# Recognising a tryptophan-bearing, acidic surface on a DUF1036 protein

This site on a DUF1036 domain-containing protein from an Actinomycetes bacterium mixes two kinds of chemistry. Its loops present tryptophan rings, which offer broad nonpolar faces, beside carboxylates, which are costly to remove from water without a polar partner. A binder, here a helical miniprotein of 74 residues, has to accommodate both.

Target sequence: MGLYFKNATVSPIWVIYGYESPGCEGGVDWAKKGWYQIMPASTVKVWSGWAGGDCWMYYAEDDFGHVWAGPYNTFVPWSNFDWCWNTASTSGKNIGMKIFCLDWDTMDHTKILTL

Starting binder: DDDDEEYSKKMERLLERMLFNMAEVHQFLKSIMEALRAQGLENSPVYIQAQIIMAILKKYARIIKRLLRANRQQ

Predicted complex (target, then binder):
């Protein structure tokens, strides 16, 4: 069980996700973690546990200008990270995440990434 | 330490097992409600009772999710 991303495209996709983190520094109860490379037709587990009853955020990109983005803006580094939402640095970029919320009875979830 | 981590994992498994069993009951109630709705019986006592039980399951699921979050912060 857990949260999964599936790459249903023909190019590698790099994913970051956001998860609820009560009491995270910076005054926001969210954290962000990445980067996960997902090869074409592959599925990657990014988080273990019962995924339902929570909201999740994500952002993804490929090398060909396709982005999976939304309105929840945050800074992310070029390197791998597991940060509170409001953490930033001098080496990275601003991106926007999408959000989705899972009903409590969903044991696990796969977000499928398509063009 | 190792004993605390082992206790935390046992608690996690117990709480997740409770959610799994509750989700099975929830799915059964949804199936009953769908069958009754297909017959126009949304006002029947069984349909109303199923709605009440589903609300109770949702309430306890929220409590269990809070306990799971607290357990992860250890």
């Amino acid at each position: 069980m857990g949260l999964y991303f599936k790459n249903a495209t023909v190019s590698p996709i790099w994913v970051i996700y956001g998860y609820e983190s009560p009491g995270c520094e910076g005054g926001v109860d969210w954290a962000k973690k990445g980067w996960y490379q997902i090869m074409p037709a592959s599925t990657v587990k990014v988080w273990s546990g019962w995924a339902g009853g929570d909201c999740w955020m994500y952002y993804a990109e490929d090398d060909f200008g396709h982005v999976w983005a939304g309105p929840y803006n945050t800074f992310v580094p070029w390197s791998n990270f597991d940060w509170c939402w409001n953490t930033a640095s001098t080496s990275g970029k601003n991106i926007g995440m999408k959000i989705f919320c899972l009903d409590w009875d969903t044991m696990d979830h796969t977000k499928i990434l398509t063009l | 330490d190792d004993d605390d981590e082992e206790y935390s994992k046992k608690m996690e498994r117990l709480l997740e097992r409770m959610l799994f069993n509750m989700a099975e009951v929830h799915q059964f109630l949804k199936s009953i409600m769908e069958a009754l709705r297909a017959q126009g019986l949304e006002n029947s006592p069984v349909y109303i009772q199923a709605q009440i039980i589903m609300a109770i399951l949702k309430k306890y699921a929220r409590i269990i999710k809070r306990l799971l979050r607290a357990n992860r912060q250890q």

All structures and outcomes described here are computed predictions about the interface, not measurements.

At the start, binder helix 1 lies along the target's Met1, Trp50, Trp104 and Asp105. Helix 2 runs from target Trp104 towards Asp54, Glu20 and Trp47. Each design is made from, and compared with, the baseline, meaning the best binder so far.

## Trp104 and the helix 2 face

With p.Met22Leu, the binder's predicted hold on the target loosens. Leucine still rests against target Trp104, while binder Ala23 leaves that ring and binder His26 settles against target Asp105. Flexible, unbranched methionine may fit the indole better than leucine does.

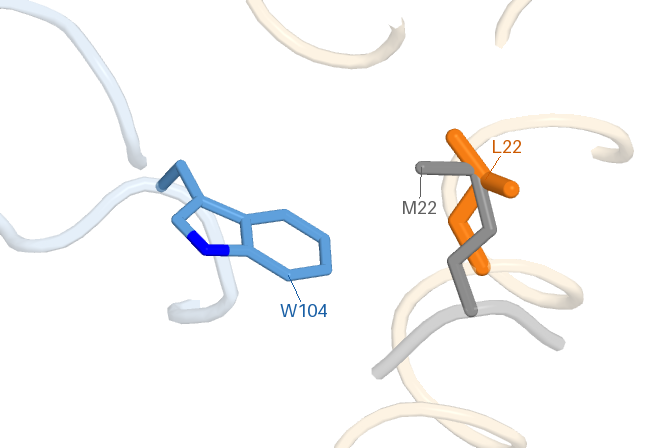
The p.Met22Leu replacement beside target Trp104, with the old side chain gray, the new one orange and the target's residues blue. Only one of the repeated predictions is pictured each time, with dashes for its possible hydrogen bonds; the description keeps to bonds found in a majority of the models.

The computed binding call for p.Lys58Ala, p.Arg69Ile and p.Arg72Gln together is a large loss. The binder can no longer be placed reliably. In the baseline, Lys58 lies against target Trp104, Arg69 pairs with target Glu20 and Asp54, and Arg72 meets target Trp47 and Ser48. Removing positive charge near an acidic patch is a plausible cause, but no single replacement can be blamed.

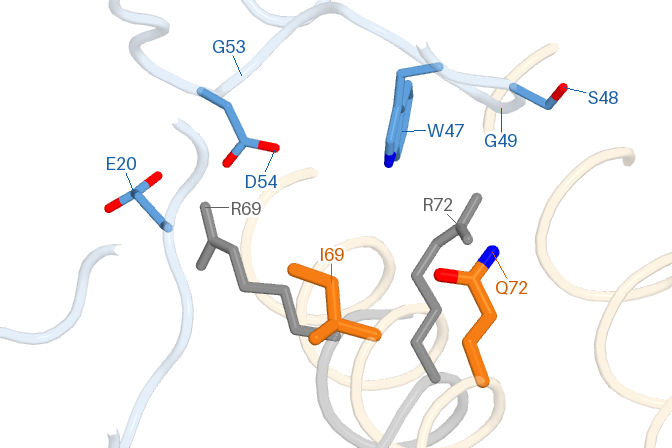
The p.Arg69Ile and p.Arg72Gln replacements with target Glu20, Trp47, Ser48 and Asp54.

For p.Lys58Trp, predicted binding is down. Lysine lies against target Trp104, whereas the new indole only grazes it, perhaps because a rigid ring cannot follow the same path. A new hydrogen bond from binder Gln27 to target Asp105 does not compensate.

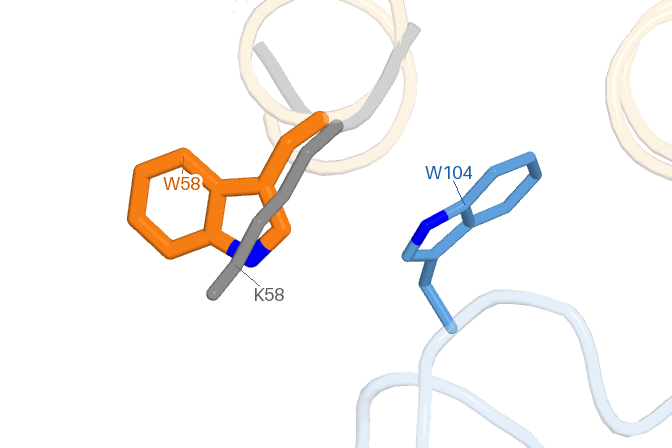
The p.Lys58Trp replacement beside target Trp104.

Judged against the baseline, p.Gln73Met confers essentially no change in modelled binding. Both side chains merely brush target Pro22, so the added nonpolar character probably has little to act on. Gln73 stays.

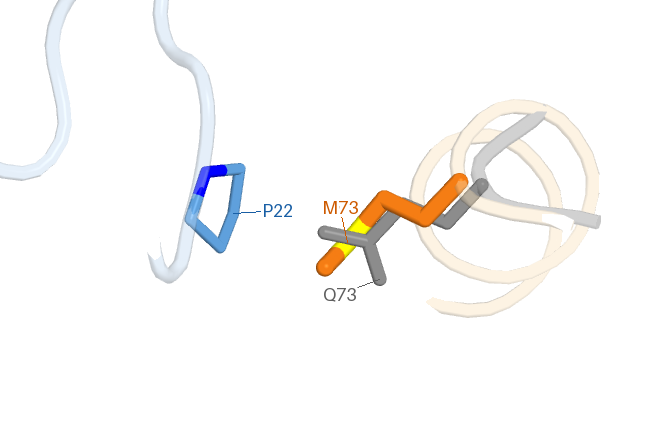
The p.Gln73Met replacement near target Pro22.

## The Trp50 and Asp105 loops

With p.Leu19Tyr, the predicted hold loosens sharply. Leucine sits against target Trp50, and the tyrosine design has no dependable bound arrangement. A longer ring with a polar tip may not fit this space.

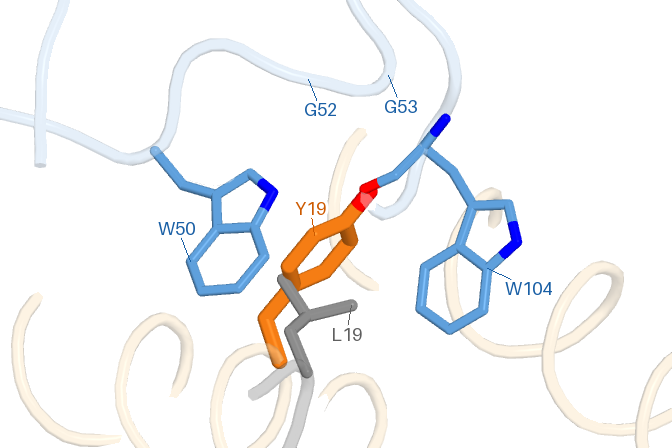
The p.Leu19Tyr replacement with target Trp50, Gly52, Gly53 and Trp104.

The computed binding call for p.His26Arg is a loss. Histidine touches target Trp104 and hydrogen-bonds to Asp105; arginine keeps the ring contact and forms salt bridges with target Asp103 and Asp105. However, binder Ala23 leaves Trp104, and binder Arg72 loses its bond to the target's Ser48 backbone. Accommodating the long side chain may cost more than the charge pairs return.

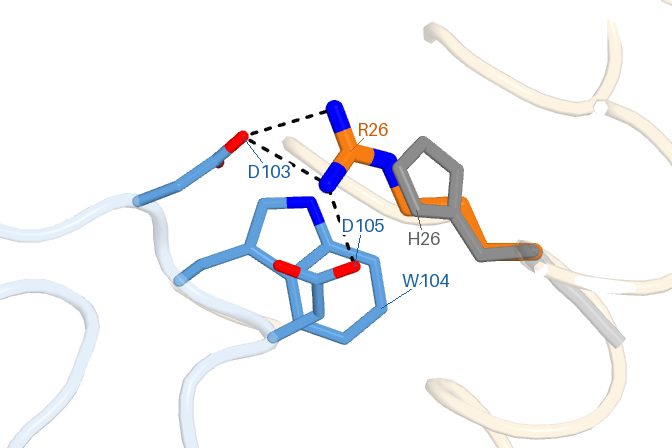
The p.His26Arg replacement with target Asp103, Trp104 and Asp105.

For p.Lys65Tyr, predicted binding is far down. The lysine hydrogen-bonds to the target backbone at Trp50 and Gly52, touches Gly53 and pairs with Asp54. A neutral phenol is unlikely to reproduce this network, and no credible complex emerges.

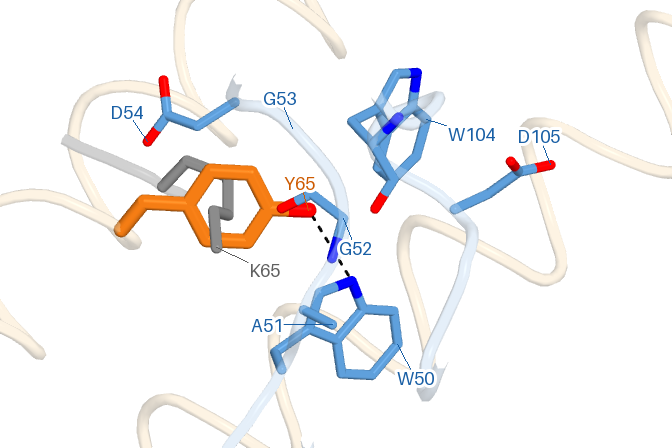
The p.Lys65Tyr replacement with target Trp50, Gly52, Gly53 and Asp54.

Against the baseline, p.Glu16Trp confers greatly diminished binding in the model. Glutamate simply leans on target Met1, which does not explain why the binder's placement becomes uncertain. The indole may be too bulky here.

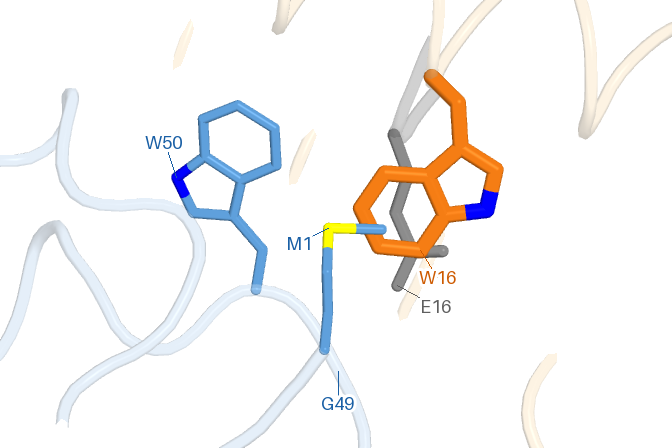
The p.Glu16Trp replacement with target Met1, Gly49 and Trp50.

With p.Glu16Phe, p.Leu19Phe and p.Lys65His, the predicted hold loosens greatly. The original residues meet target Met1, Trp50 and Asp54, and their successors yield no trustworthy structure. Shorter, mostly neutral histidine seems a poor substitute for Lys65, though the effects cannot be separated.

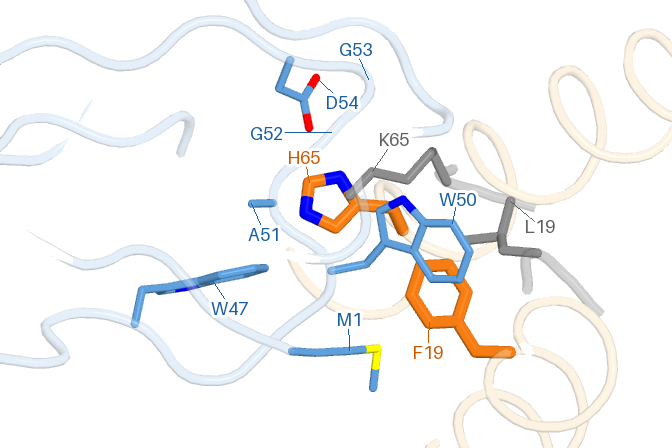
The p.Lys65His and p.Leu19Phe replacements with target Trp50, Gly52 and Asp54.

## The Glu20 and Asp54 patch

The computed binding call for p.Arg69Lys is a gain. Lysine preserves the salt bridges to target Glu20 and Asp54 while giving up arginine's hydrogen bond to the Gly53 backbone. No new contact explains the improvement, although a compact charge may sit more comfortably between the carboxylates. This design becomes the baseline.

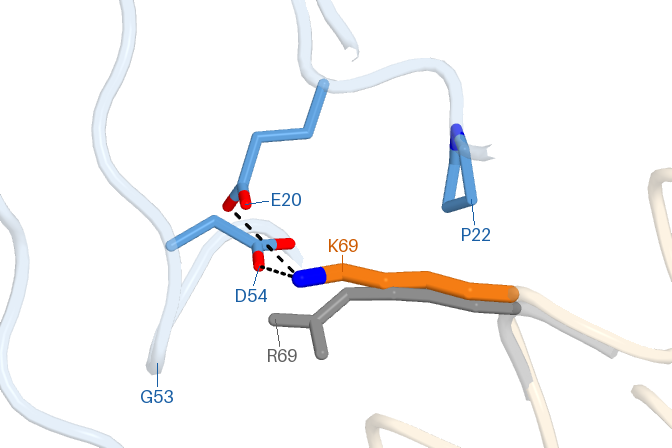
The p.Arg69Lys replacement with target Glu20, Gly53 and Asp54.

For p.Glu16Met, p.Lys58Ile and p.Lys65Tyr together, predicted binding is steeply down. Residues that meet target Met1, Trp104 and Asp54 change at once, leaving the bound arrangement unresolved. Tyr65 is already damaging alone and could suffice to explain this, so little is learned about its companions.

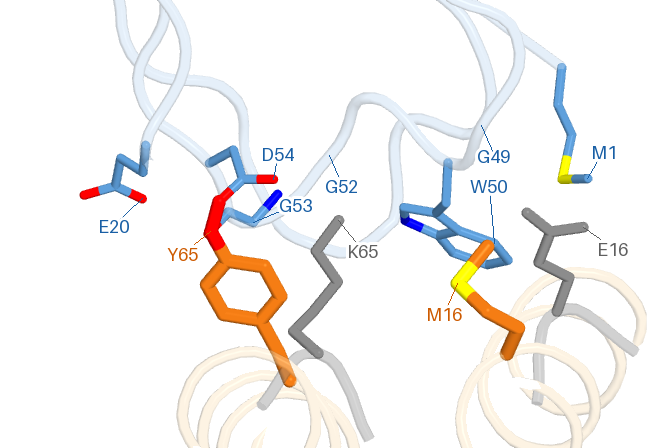
The p.Lys65Tyr and p.Glu16Met replacements with target Met1, Trp50, Gly52 and Asp54.

## The indole faces

Judged against the baseline, p.Phe20Lys leaves predicted binding about the same. Lysine maintains contact with target Trp50, presumably through its methylene groups, while binder His26 loses its hydrogen bond to target Asp105. An aromatic ring appears dispensable here, but the baseline keeps Phe20.

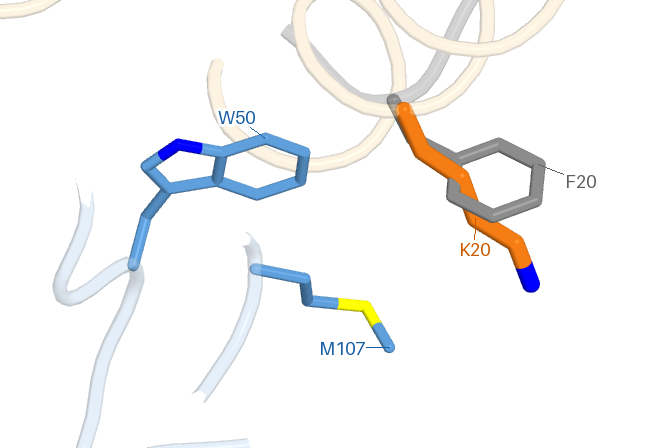
The p.Phe20Lys replacement with target Trp50 and Met107.

With p.Lys58Trp, now alongside Lys69, the modelled hold again loosens. Close contact with target Trp104 once more becomes a glancing one, supporting the inference that a slender chain suits this position better.

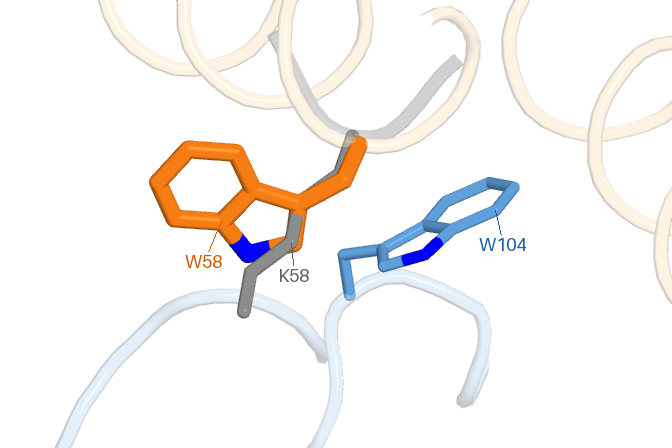
The p.Lys58Trp replacement next to target Trp104.

The computed binding call for p.Phe20Asn is a large loss. Phenylalanine lies against target Trp50, but with asparagine the binder finds no reliable position. Since lysine is tolerated, the likely shortfall is in reach and nonpolar surface.

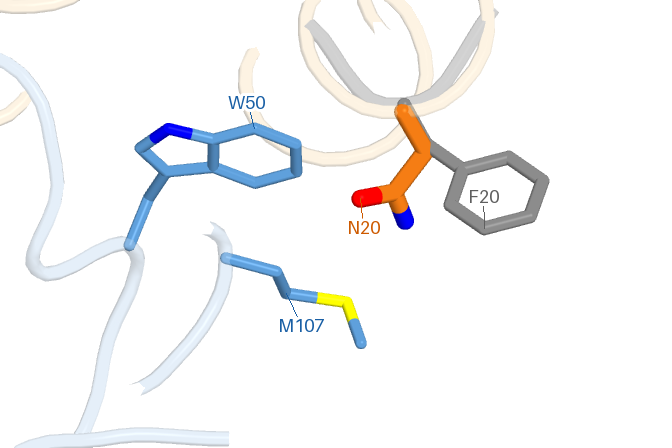
The p.Phe20Asn replacement, overlaid on the earlier design's pose, with target Trp50 and Met107.

## Along helix 1, from target Met1 to Asp105

For p.Glu16Phe, p.His26Ser and p.Gln27His together, predicted binding is up. Phe16 extends the contact with target Met1 to Gly49 and Trp50. Ser26 retains the Trp104 contact and the hydrogen bond to target Asp105, and also nestles against that aspartate. His27 touches Asp105 and bonds to its backbone, where glutamine has no steady partner.

Binder Ala23, Lys65 and Arg72 lose contact with target Trp104, Gly53 and Trp47, respectively. Broader nonpolar cover and closer polar pairing plausibly outweigh this, although no replacement can be credited alone. All three enter the baseline, which also shows that Phe16 is acceptable in different company from Phe19 and His65.

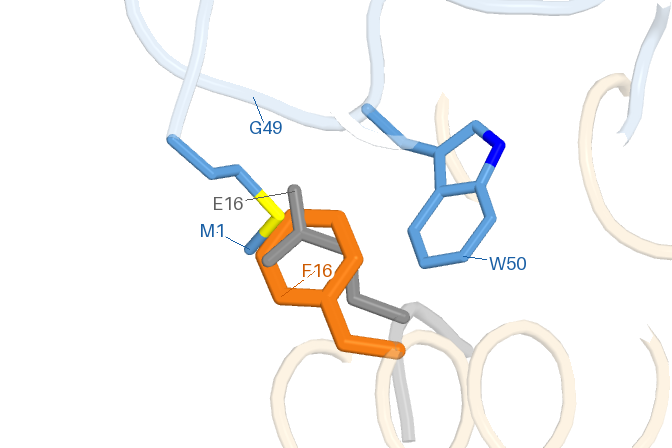
The p.Glu16Phe replacement with target Met1, Gly49 and Trp50.

Against this baseline, p.Phe20Tyr, p.Met22Leu and p.His27Gln confer diminished binding in the prediction. Tyr20 only skims target Trp50, and Gln27 gives up histidine's contacts with target Asp105. Leu22 still meets target Trp104 but is unfavourable alone in the starting binder. Each could contribute.

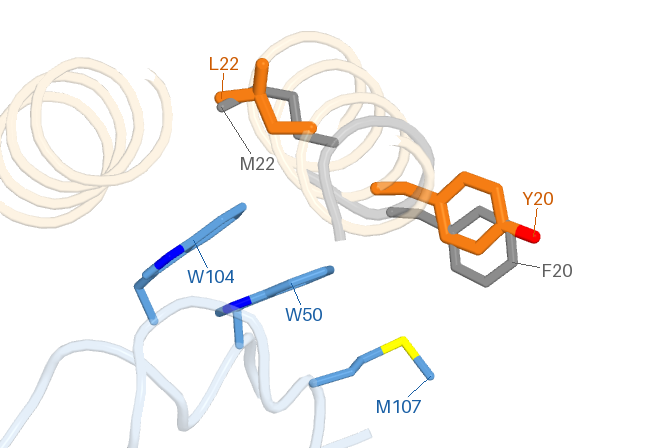
The p.Phe20Tyr and p.Met22Leu replacements with target Trp50, Trp104 and Met107.

With p.Ser26Arg, the predicted hold loosens. Arginine exchanges serine's hydrogen bond for salt bridges to target Asp103 and Asp105, and binder Arg72 regains target Trp47. Yet binder His27 loses its contacts with Asp105, and binder Ala23 parts from target Trp50. Again, arginine here seems to gain partners at the expense of other residues.

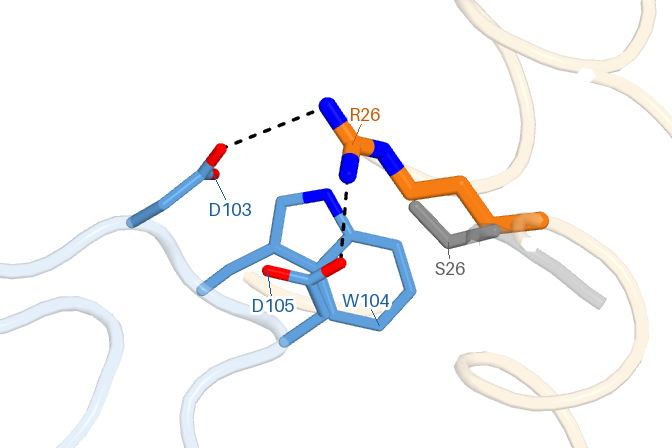
The p.Ser26Arg replacement with target Asp103, Trp104 and Asp105.

The computed binding call for p.Leu19Ile, p.Ala23Asn and p.Lys30Tyr is a large loss. No convincing complex results. In the baseline, Leu19 spans target Trp50 and Trp104, Ala23 fits against Trp50 and Asp105, and Lys30 forms salt bridges with target Asp103 and Asp105. Altered branching, added polar bulk and lost charge are all possible causes.

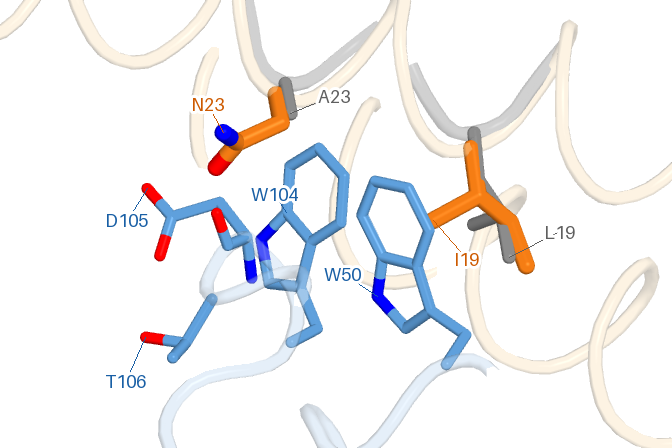
The p.Ala23Asn and p.Leu19Ile replacements, overlaid on the earlier design's pose, with target Trp50, Trp104 and Asp105.

## The whole interface

The best design carries p.Glu16Phe, p.His26Ser, p.Gln27His and p.Arg69Lys. It is predicted to bind far better than the starting binder, and its interface is modelled with confidence.

Final binder: DDDDEEYSKKMERLLFRMLFNMAEVSHFLKSIMEALRAQGLENSPVYIQAQIIMAILKKYARIIKRLLKANRQQ

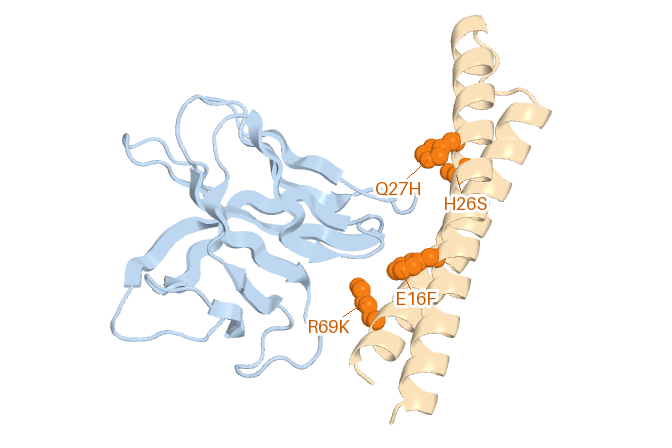
The final complex, with the target pale blue, the binder pale orange and the side chains that differ from the start as orange spheres.

The predictions favour closely fitted nonpolar surface around the target's Trp50 and Trp104. Binder Leu19 spans both, Phe20 and Ala23 meet Trp50, and Met22, Leu57, Lys58 and Ala61 surround Trp104. Position 20 accepts phenylalanine or lysine, apparently for their hydrocarbon reach. Phe16 is favoured as part of a set with Ser26 and His27, which hydrogen-bond to target Asp105.

Opposite the target's acids, the predictions favour lysine: at binder position 65 for Asp54 and the nearby backbone, and at 69 for Glu20 and Asp54. Binder Lys30 pairs with target Asp103 and Asp105, and binder Arg72 bonds to target Ser48, though neither is tested alone.

They disfavour tryptophan at binder positions 16 and 58, tyrosine at 19 and 65, asparagine at 20, leucine at 22 and arginine at 26. On this surface, an added ring or charge pair is expected to help only where it fits with the surrounding contacts.